Sequence edits to a minibinder against a Myxococcaceae acetyltransferase

Target acetyltransferase (possibly a single domain): MGPNALSFYRTARRLRAAGVPLLPQVLSTLGERLHQTRLDLRAQLGEGVELGYGGIGVVVAPGVHVGPRTFLCQNVTLGERPDAPGVPRLGADVMVGAGAMVLGPVTVGDHAEIGANAVVTEDVPPGAVVAGVPARILRRKPLPPAPATV

Starting 71-residue binder: MSRKETVEILAEFGKDLSEEEMKEMLKMMLEIFEEMMKEDKELSEEEKKEMVEDFKEFLEELYEKWLEIKQ

Co-folded model of the target and the binder:
């Protein structure tokens, strides 16, 4: 009831950025308990990121980066793995299927799709559709034209 | 950010809560803050007590501001 998990996360980050002590963590913890999520305030969730089913079971470790408009289904884990220091960086417009795990210092390119319950431990090219344990590329989508960055 | 501005942000954040829901949220915020103080290893027991009392005052200010915008 009340504000959703992202509302707690974003309000807490706003207060943290403004230098308010302690209260950001109180709000973050409350939101995590009410919504059964783990959204560390040191993670960066881009504009328009959405969580499936209110984010139930979603775990986002400190330092993770998630690009704009990426969708994280329920029970997704974005975190470290024991044998490789570092955390994932996901691009824009990525679809992460329910129960998928993205572990370690990997990059997931824009528009990639990660199948349900996939375990991703290697970089995923832009537009790739991956699945399985360990995840393998099933196909690559035609991509929209790249933004004008030249 | 000032204390007054912080109170206003949180009152707006909770604006659509019922009074019962708001009271429950404030209670839970206090419980979490107290847990954080209990686990802290840097502050003295006297400092922890002072911080908890200040947080209670903050929550009272928040509740009163919330009532104003609710009306």
């Amino acid at each position: 009831m009340g504000p959703n998990a992202l509302s707690f996360y974003r309000t807490a980050r706003r207060l943290r950025a403004a230098g308010v002590p302690l209260l950001p963590q109180v709000l973050s913890t409350l939101g995590e308990r009410l919504h059964q999520t783990r959204l560390d305030l040191r993670a960066q969730l881009g504009e328009g990121v959405e969580l499936g089913y209110g984010g139930i079971g979603v775990v986002v470790a400190p330092g993770v980066h998630v690009g704009p408009r990426t969708f994280l289904c329920q029970n997704v884990t974005l975190g470290e793995r024991p044998d490789a220091p570092g955390v994932p960086r996901l691009g824009a417009d990525v679809m992460v299927g329910a129960g998928a795990m993205v572990l370690g210092p990997v990059t997931v390119g824009d528009h990639a799709e990660i199948g349900a319950n996939a375990v991703v431990t290697e970089d995923v090219p832009p537009g790739a559709v991956v699945a399985g344990v360990p995840a393998r590329i099933l196909r690559r989508k035609p991509l929209p034209p790249a933004p004008a960055t030249v | 950010m000032s204390r007054k501005e912080t109170v206003e942000i949180l009152a707006e954040f909770g604006k659509d809560l019922s009074e019962e829901e708001m009271k429950e949220m404030l209670k839970m915020m206090l419980e979490i803050f107290e847990e954080m103080m209990k686990e802290d290893k840097e502050l003295s027991e006297e400092e922890k007590k002072e911080m908890v009392e200040d947080f209670k005052e903050f929550l009272e200010e928040l509740y009163e501001k919330w009532l104003e915008i609710k009306q």

All structures and binding outcomes described here were computed rather than measured.

Design 1. The edit Met1Phe/Phe13Trp left predicted binding about unchanged relative to the parent sequence (the best design so far), which was retained. Binder position 1 traded contact with target Val20 for Leu15, keeping Ala18. In the binder's first helix, Trp13 lay against target Pro3, Ser7, Phe8 and Thr11, as Phe13 had, and added hydrogen bonds to Ser7 and Thr11. The site apparently had room for a larger ring.

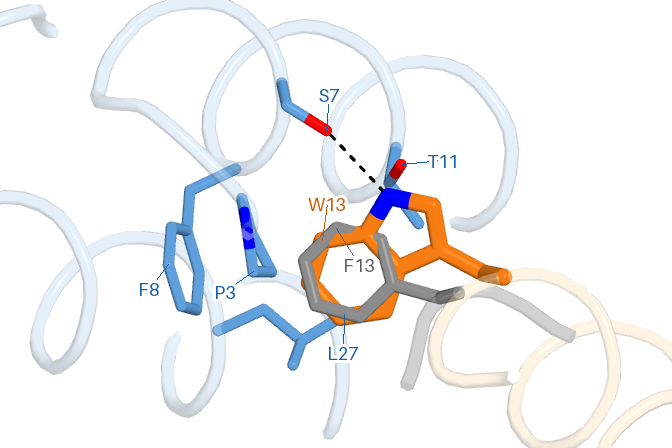
Phe13Trp beside target Pro3, Ser7, Phe8 and Thr11, with the old side chain gray, the new one orange and target residues blue. Each close-up shows one of several predicted models, with close polar atoms joined by dashes; the discussion ignores those that don't recur across predictions.

Design 2. The bottom line on Leu10Phe/Phe13Asp was far poorer predicted binding. No reliable binding mode emerged. Binder Leu10 had nestled against target Leu23 and Leu27, where a ring might fit less well, while Asp13 replaced an aromatic group with a charge probably costly to bury beside target Phe8.

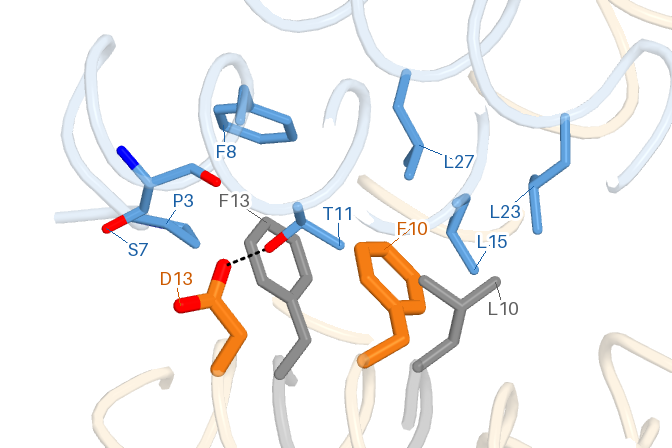
Leu10Phe and Phe13Asp with target Pro3, Phe8, Leu23 and Leu27.

Design 3. The predicted effect of Phe13Leu/Ile32Met was much weaker binding. The binder could not be placed with confidence. Its second-helix residue Ile32 had touched target Val26, Thr29 and Leu30. Both edits preserved hydrophobicity, suggesting that shape also mattered at one or both positions.

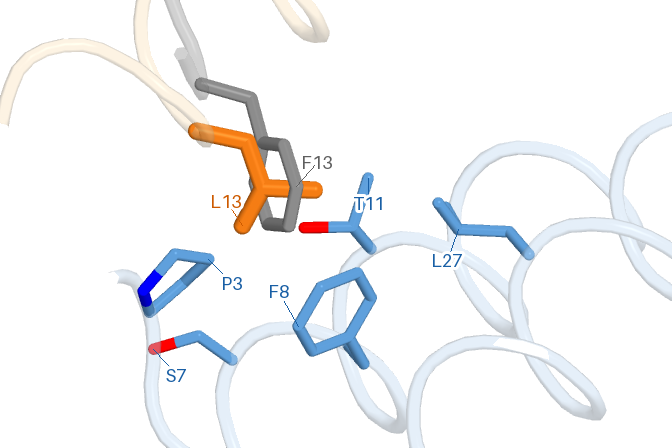
Phe13Leu with target Pro3, Ser7, Phe8 and Thr11.

Design 4. Introducing Glu35Ala/Phe58Leu brought a decline in predicted binding. The geometry of the complex was uncertain. Alanine could not form the salt bridge between binder Glu35 and target Arg33, and leucine offered less surface than Phe58, in the binder's third helix, had presented to target Leu23. Either change could have been responsible.

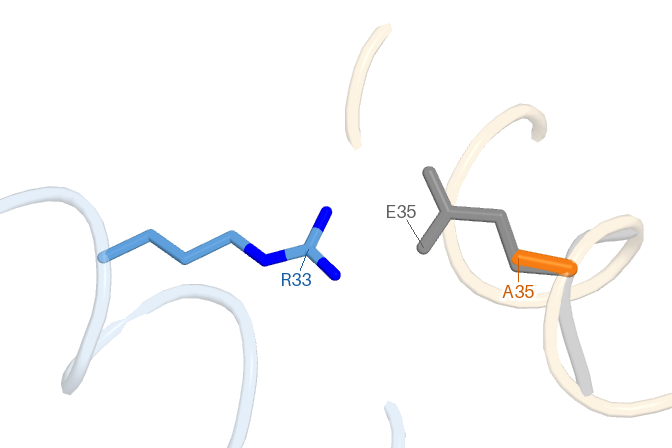
Glu35Ala near target Arg33, with the variant superimposed on the earlier design's pose.

Design 5. By the model's reckoning, Leu17Ala/Glu35Asn bound about as well as the parent sequence, which was kept. Binder loop residue Leu17 had only grazed target Gly2 and Pro3, and neither new residue made lasting contact. The salt bridge disappeared, while binder Met28 and Met29 gained contact with target Arg33 and Leu30, respectively. The bridge thus seemed dispensable, casting more suspicion on Phe58Leu in design 4.

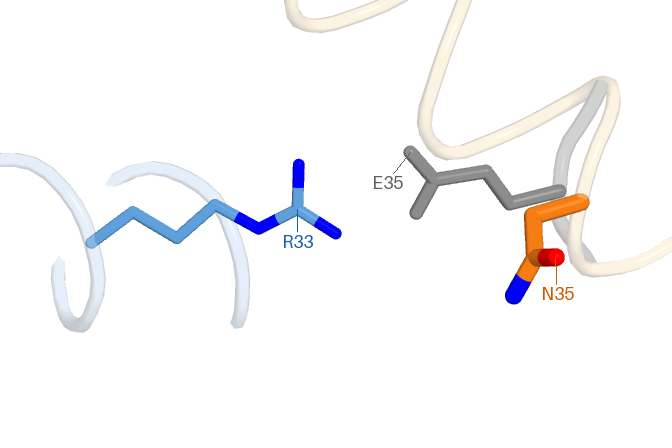
Glu35Asn near target Arg33.

Design 6. The Phe13His/Ile32His variant's modelled grip on the target was far looser than before. No dependable arrangement was found. Polar imidazoles replaced binder side chains that had covered target Pro3 and Phe8 at one site and Val26 and Leu30 at the other, probably a poor match for such nonpolar surfaces.

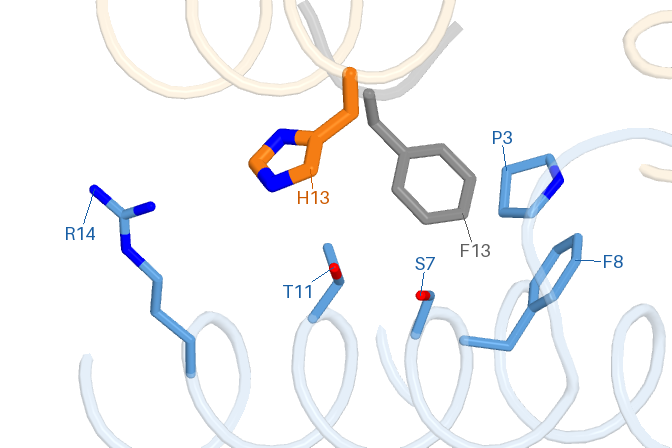
Phe13His with target Pro3, Ser7, Phe8 and Thr11, with the variant superimposed on the earlier design's pose.

Design 7. The edit Leu10His/Glu21Lys greatly weakened predicted binding relative to the parent sequence. The binder's position was unresolved. Its Glu21 had merely brushed target Met1, so the loss of Leu10 from target Leu23 and Leu27 seemed the likelier cause, although the charge reversal could have contributed.

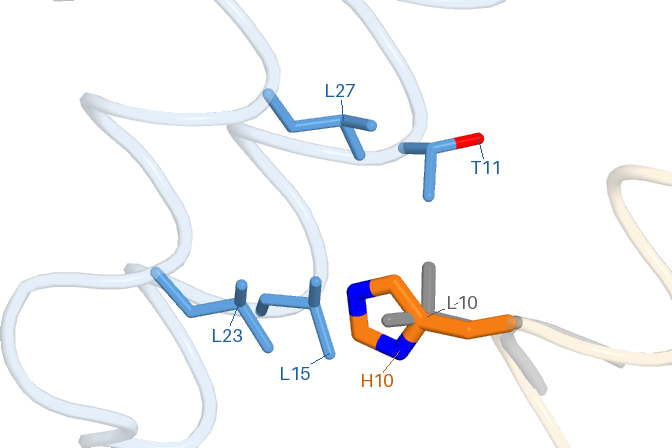
Leu10His with target Leu15, Leu23 and Leu27.

Design 8. For Leu10Gln/Leu17Gln, the bottom line was poorer predicted binding. Again, no trustworthy complex emerged. Because binder position 17 had tolerated alanine, the more plausible explanation was that the amide of Gln10 suited target Leu23 and Leu27 less well than leucine did.

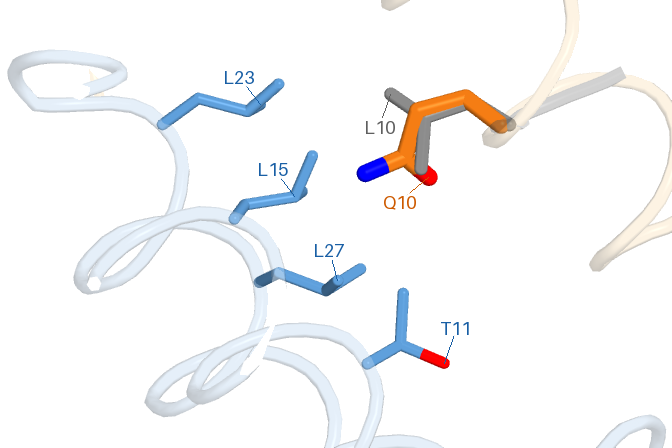
Leu10Gln with target Leu15, Leu23 and Leu27.

Design 9. The predicted effect of Met1Val/Glu64Lys was much stronger binding, and this design became the parent sequence. Binder Val1 rested on target Ala18 and Val20, just as methionine had, and third-helix position 64 made no persistent contact before or after. The contacts did not explain the gain, and neither edit could be credited alone.

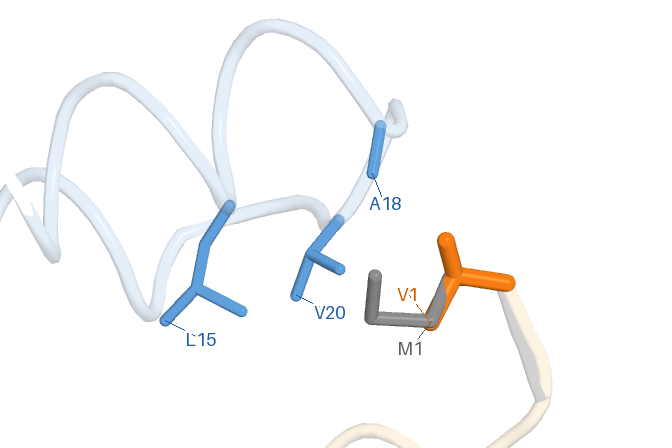
Met1Val with target Leu15, Ala18 and Val20.

Design 10. Introducing Ser2Arg/Met25Ile gave a steep decline in predicted binding. The model settled on no convincing placement. Binder Ser2 had made no regular contact, whereas Met25, in the second helix, had reached target Leu30. The shorter, β-branched isoleucine may have fitted poorly there, but its effect was not isolated.

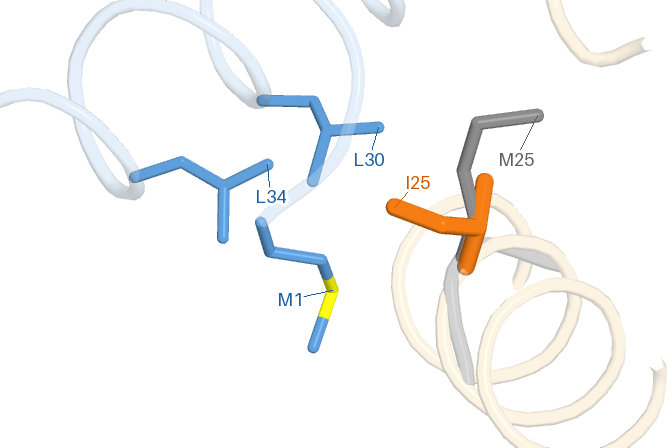
Met25Ile with target Met1, Leu30 and Leu34.

Design 11. By the model's reckoning, Ser2Arg/Leu17Val was a far weaker binder than the parent sequence. It adopted a different orientation, with binder Arg2 against target Gln36 and position 17 skimming target Leu22 instead of Gly2 and Pro3. Why edits at two such peripheral positions moved the binder was unclear.

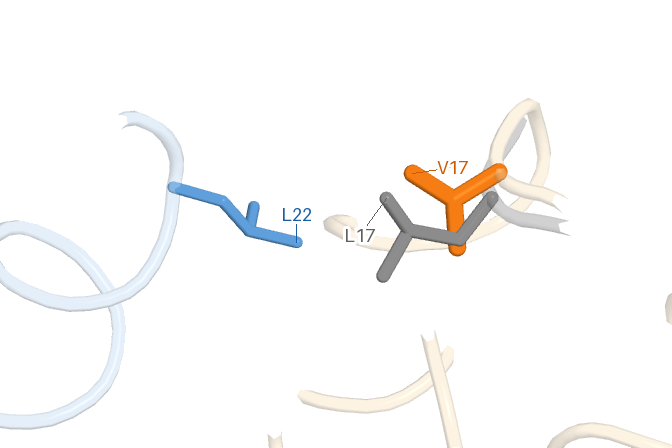
Leu17Val near target Leu22, with the old binder superimposed on the new pose.

Design 12. The Phe13Leu/Leu17Phe variant's predicted grip was looser than before. Binder Leu13 kept the same target neighbours, Phe17 settled onto target Gly2 and Pro3, and binder Thr6 and Met29 gained contact with target Leu15 and Leu30, respectively. Added contacts therefore did not ensure improvement. Leucine may have filled the position 13 site less completely than a ring, consistent with design 3.

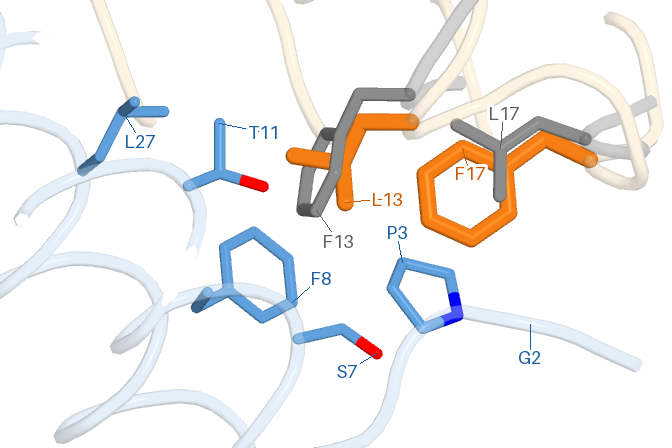
Phe13Leu and Leu17Phe with target Gly2, Pro3, Phe8 and Thr11.

Design 13. The edit Ser2Arg/Gly14Phe greatly improved predicted binding, and both changes passed into the parent sequence. Neither first-helix position had previously engaged the target consistently. Binder Arg2 now hydrogen-bonded to the backbone of target Ala18, and Phe14 lay against target Pro3 and Phe8. Binder Met25 and Met29 also gained contact with target Leu34 and Leu30, respectively. Replacing glycine may have steadied the helix as well as adding nonpolar surface. Arg2 had also appeared in designs 10 and 11, so any benefit from it seemed to depend on context.

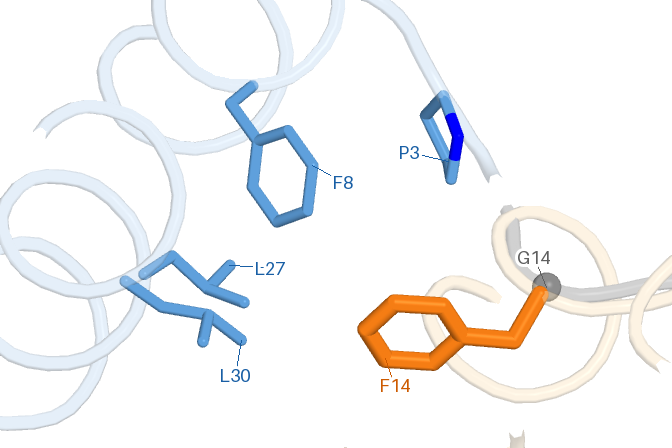
Gly14Phe with target Pro3, Phe8, Leu27 and Leu30.

Design 14. The bottom line on Phe13Tyr/Met36Glu was much poorer predicted binding. Binder Tyr13 preserved the ring's contacts and added hydrogen bonds to target Ser7 and the backbone of Ser7 and Phe8. In the second helix, however, Met36 had covered target Leu22, Gln25 and Val26, whereas Glu36 only grazed Gln25, Val26 and Thr29. Binder Ile9 and Leu10 also lost contact with target Arg14 and Leu27, respectively. A carboxylate beside a nonpolar patch was a plausible cause, though tyrosine was not cleared.

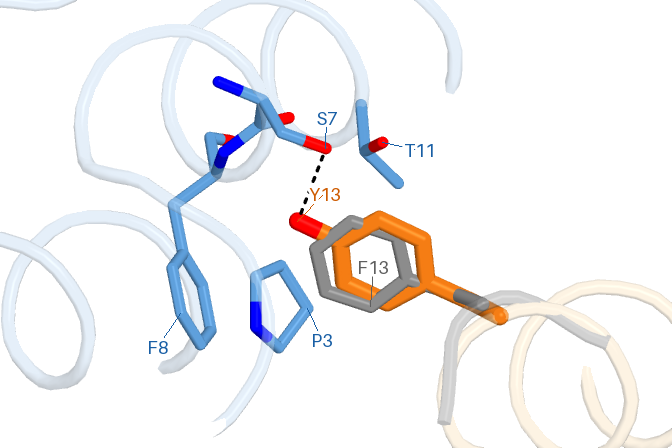
Phe13Tyr with target Pro3, Ser7, Phe8 and Thr11.

Design 15. The predicted effect of Ile9Glu/Phe33Tyr was far weaker binding. Binder Glu9 formed a salt bridge with target Arg14 in place of isoleucine's packing against Arg14 and Leu15. Binder Tyr33, in the second helix, stayed on target Leu22 and Val26. The ion pair probably did not repay the lost hydrophobic contact, and the added hydroxyl may also have been unfavorable.

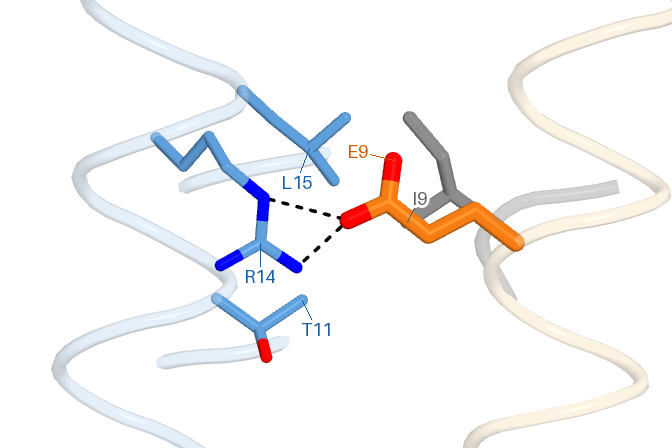
Ile9Glu with target Thr11, Arg14 and Leu15.

Design 16. Introducing Phe13Asn/Phe14Tyr produced a sharp decline in predicted binding. Binder Asn13 exchanged the ring's broad contact for a hydrogen bond to target Thr11, and Tyr14 kept target Pro3 but lost Phe8. Binder Ile9 lost target Arg14 and Leu15, and Leu10 lost Leu23, although binder Met25 and Met29 reached target Phe8 and Leu27, respectively. The first helix appeared to have come partly unseated.

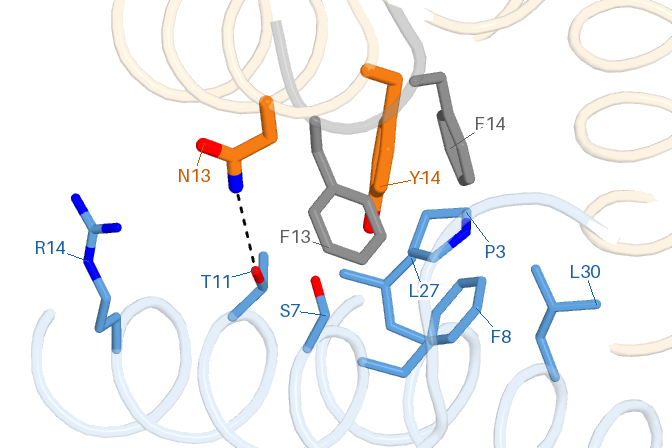
Phe13Asn and Phe14Tyr with target Pro3, Ser7, Phe8 and Thr11.

Design 17. By the model's reckoning, Met29Arg/Phe55Gln bound far more weakly than the parent sequence. No credible binding geometry was obtained. Binder Met29 had contacted target Val26 and Leu30, and third-helix Phe55 had contacted target Leu23 and Val26. Charged and polar replacements were presumably ill suited to this aliphatic surface.

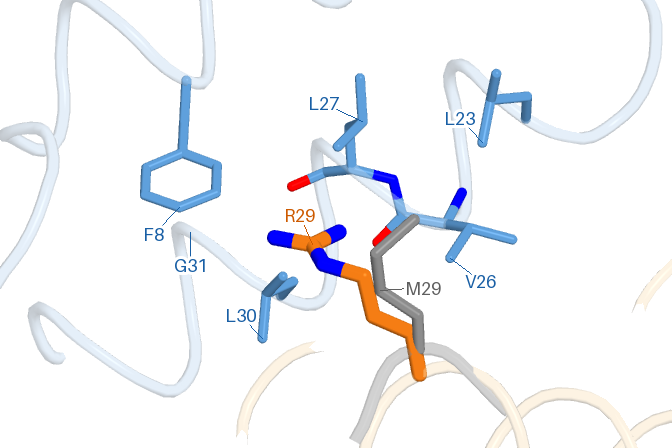
Met29Arg with target Leu23, Val26, Leu27 and Leu30, with the variant superimposed on the earlier design's pose.

Design 18. The Phe14Val/Glu21Phe variant's predicted grip was hardly tighter or looser than before, and the parent sequence was retained. Binder Val14 lost target Phe8 and only brushed Pro3, Phe21 made no stable contact, and binder Met25 parted from target Leu34. Unless Phe21 compensated indirectly, a ring at position 14 was not essential, so its contacts probably did not account for the whole gain in design 13.

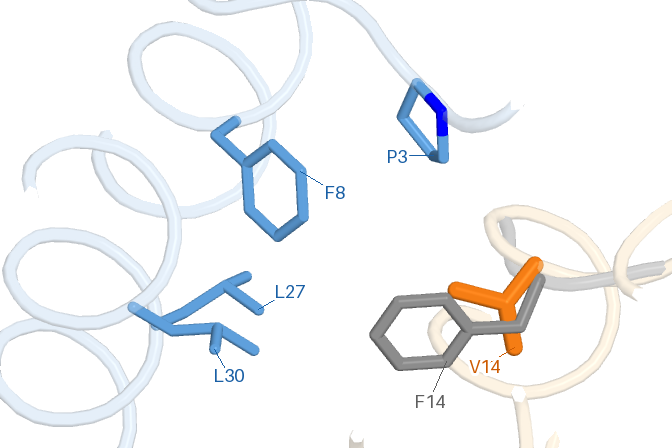
Phe14Val with target Pro3, Phe8, Leu27 and Leu30.

The best sequence overall was design 13, which carried Met1Val/Ser2Arg/Gly14Phe/Glu64Lys. It had a confidently modelled interface and far better predicted binding than the starting binder.

Final binder: VRRKETVEILAEFFKDLSEEEMKEMLKMMLEIFEEMMKEDKELSEEEKKEMVEDFKEFLEELYKKWLEIKQ

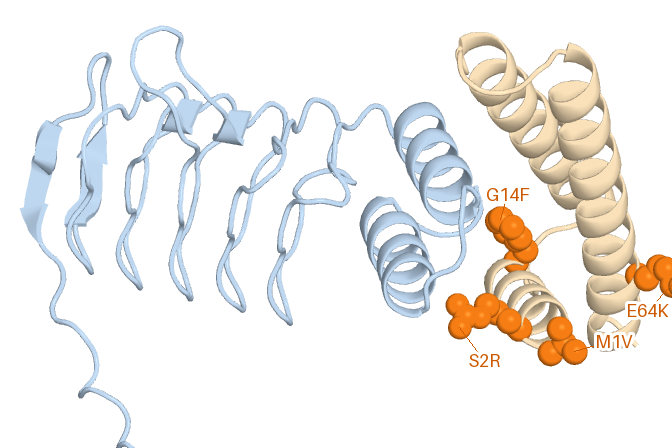
The final complex, with the target pale blue, the binder pale orange and side chains that differ from the start as orange spheres.

The predictions favored a binder that covered the target's N-terminal helices with nonpolar side chains, although paired edits left individual contributions uncertain. In the binder's first helix, they favored aliphatic Ile9 and Leu10 against target Leu15, Leu23 and Leu27, and phenylalanine or tryptophan at position 13 against target Pro3, Ser7, Phe8 and Thr11. Phenylalanine or valine served at position 14. Binder Met25, Met28, Met29, Ile32, Phe33 and Met36 supplied hydrophobic contact along target Leu22, Val26, Leu30 and Leu34, with binder Phe55 and Phe58 covering target Leu23. At the margins, the best design had Val1, Arg2 and Lys64, while the salt bridge from binder Glu35 to target Arg33 appeared optional. The predictions disfavored designs that put polar or charged residues at binder positions 9, 10, 13, 29, 32, 36 or 55, even where a hydrogen bond or salt bridge resulted, as well as those that reduced the ring at position 13 or 58 to leucine.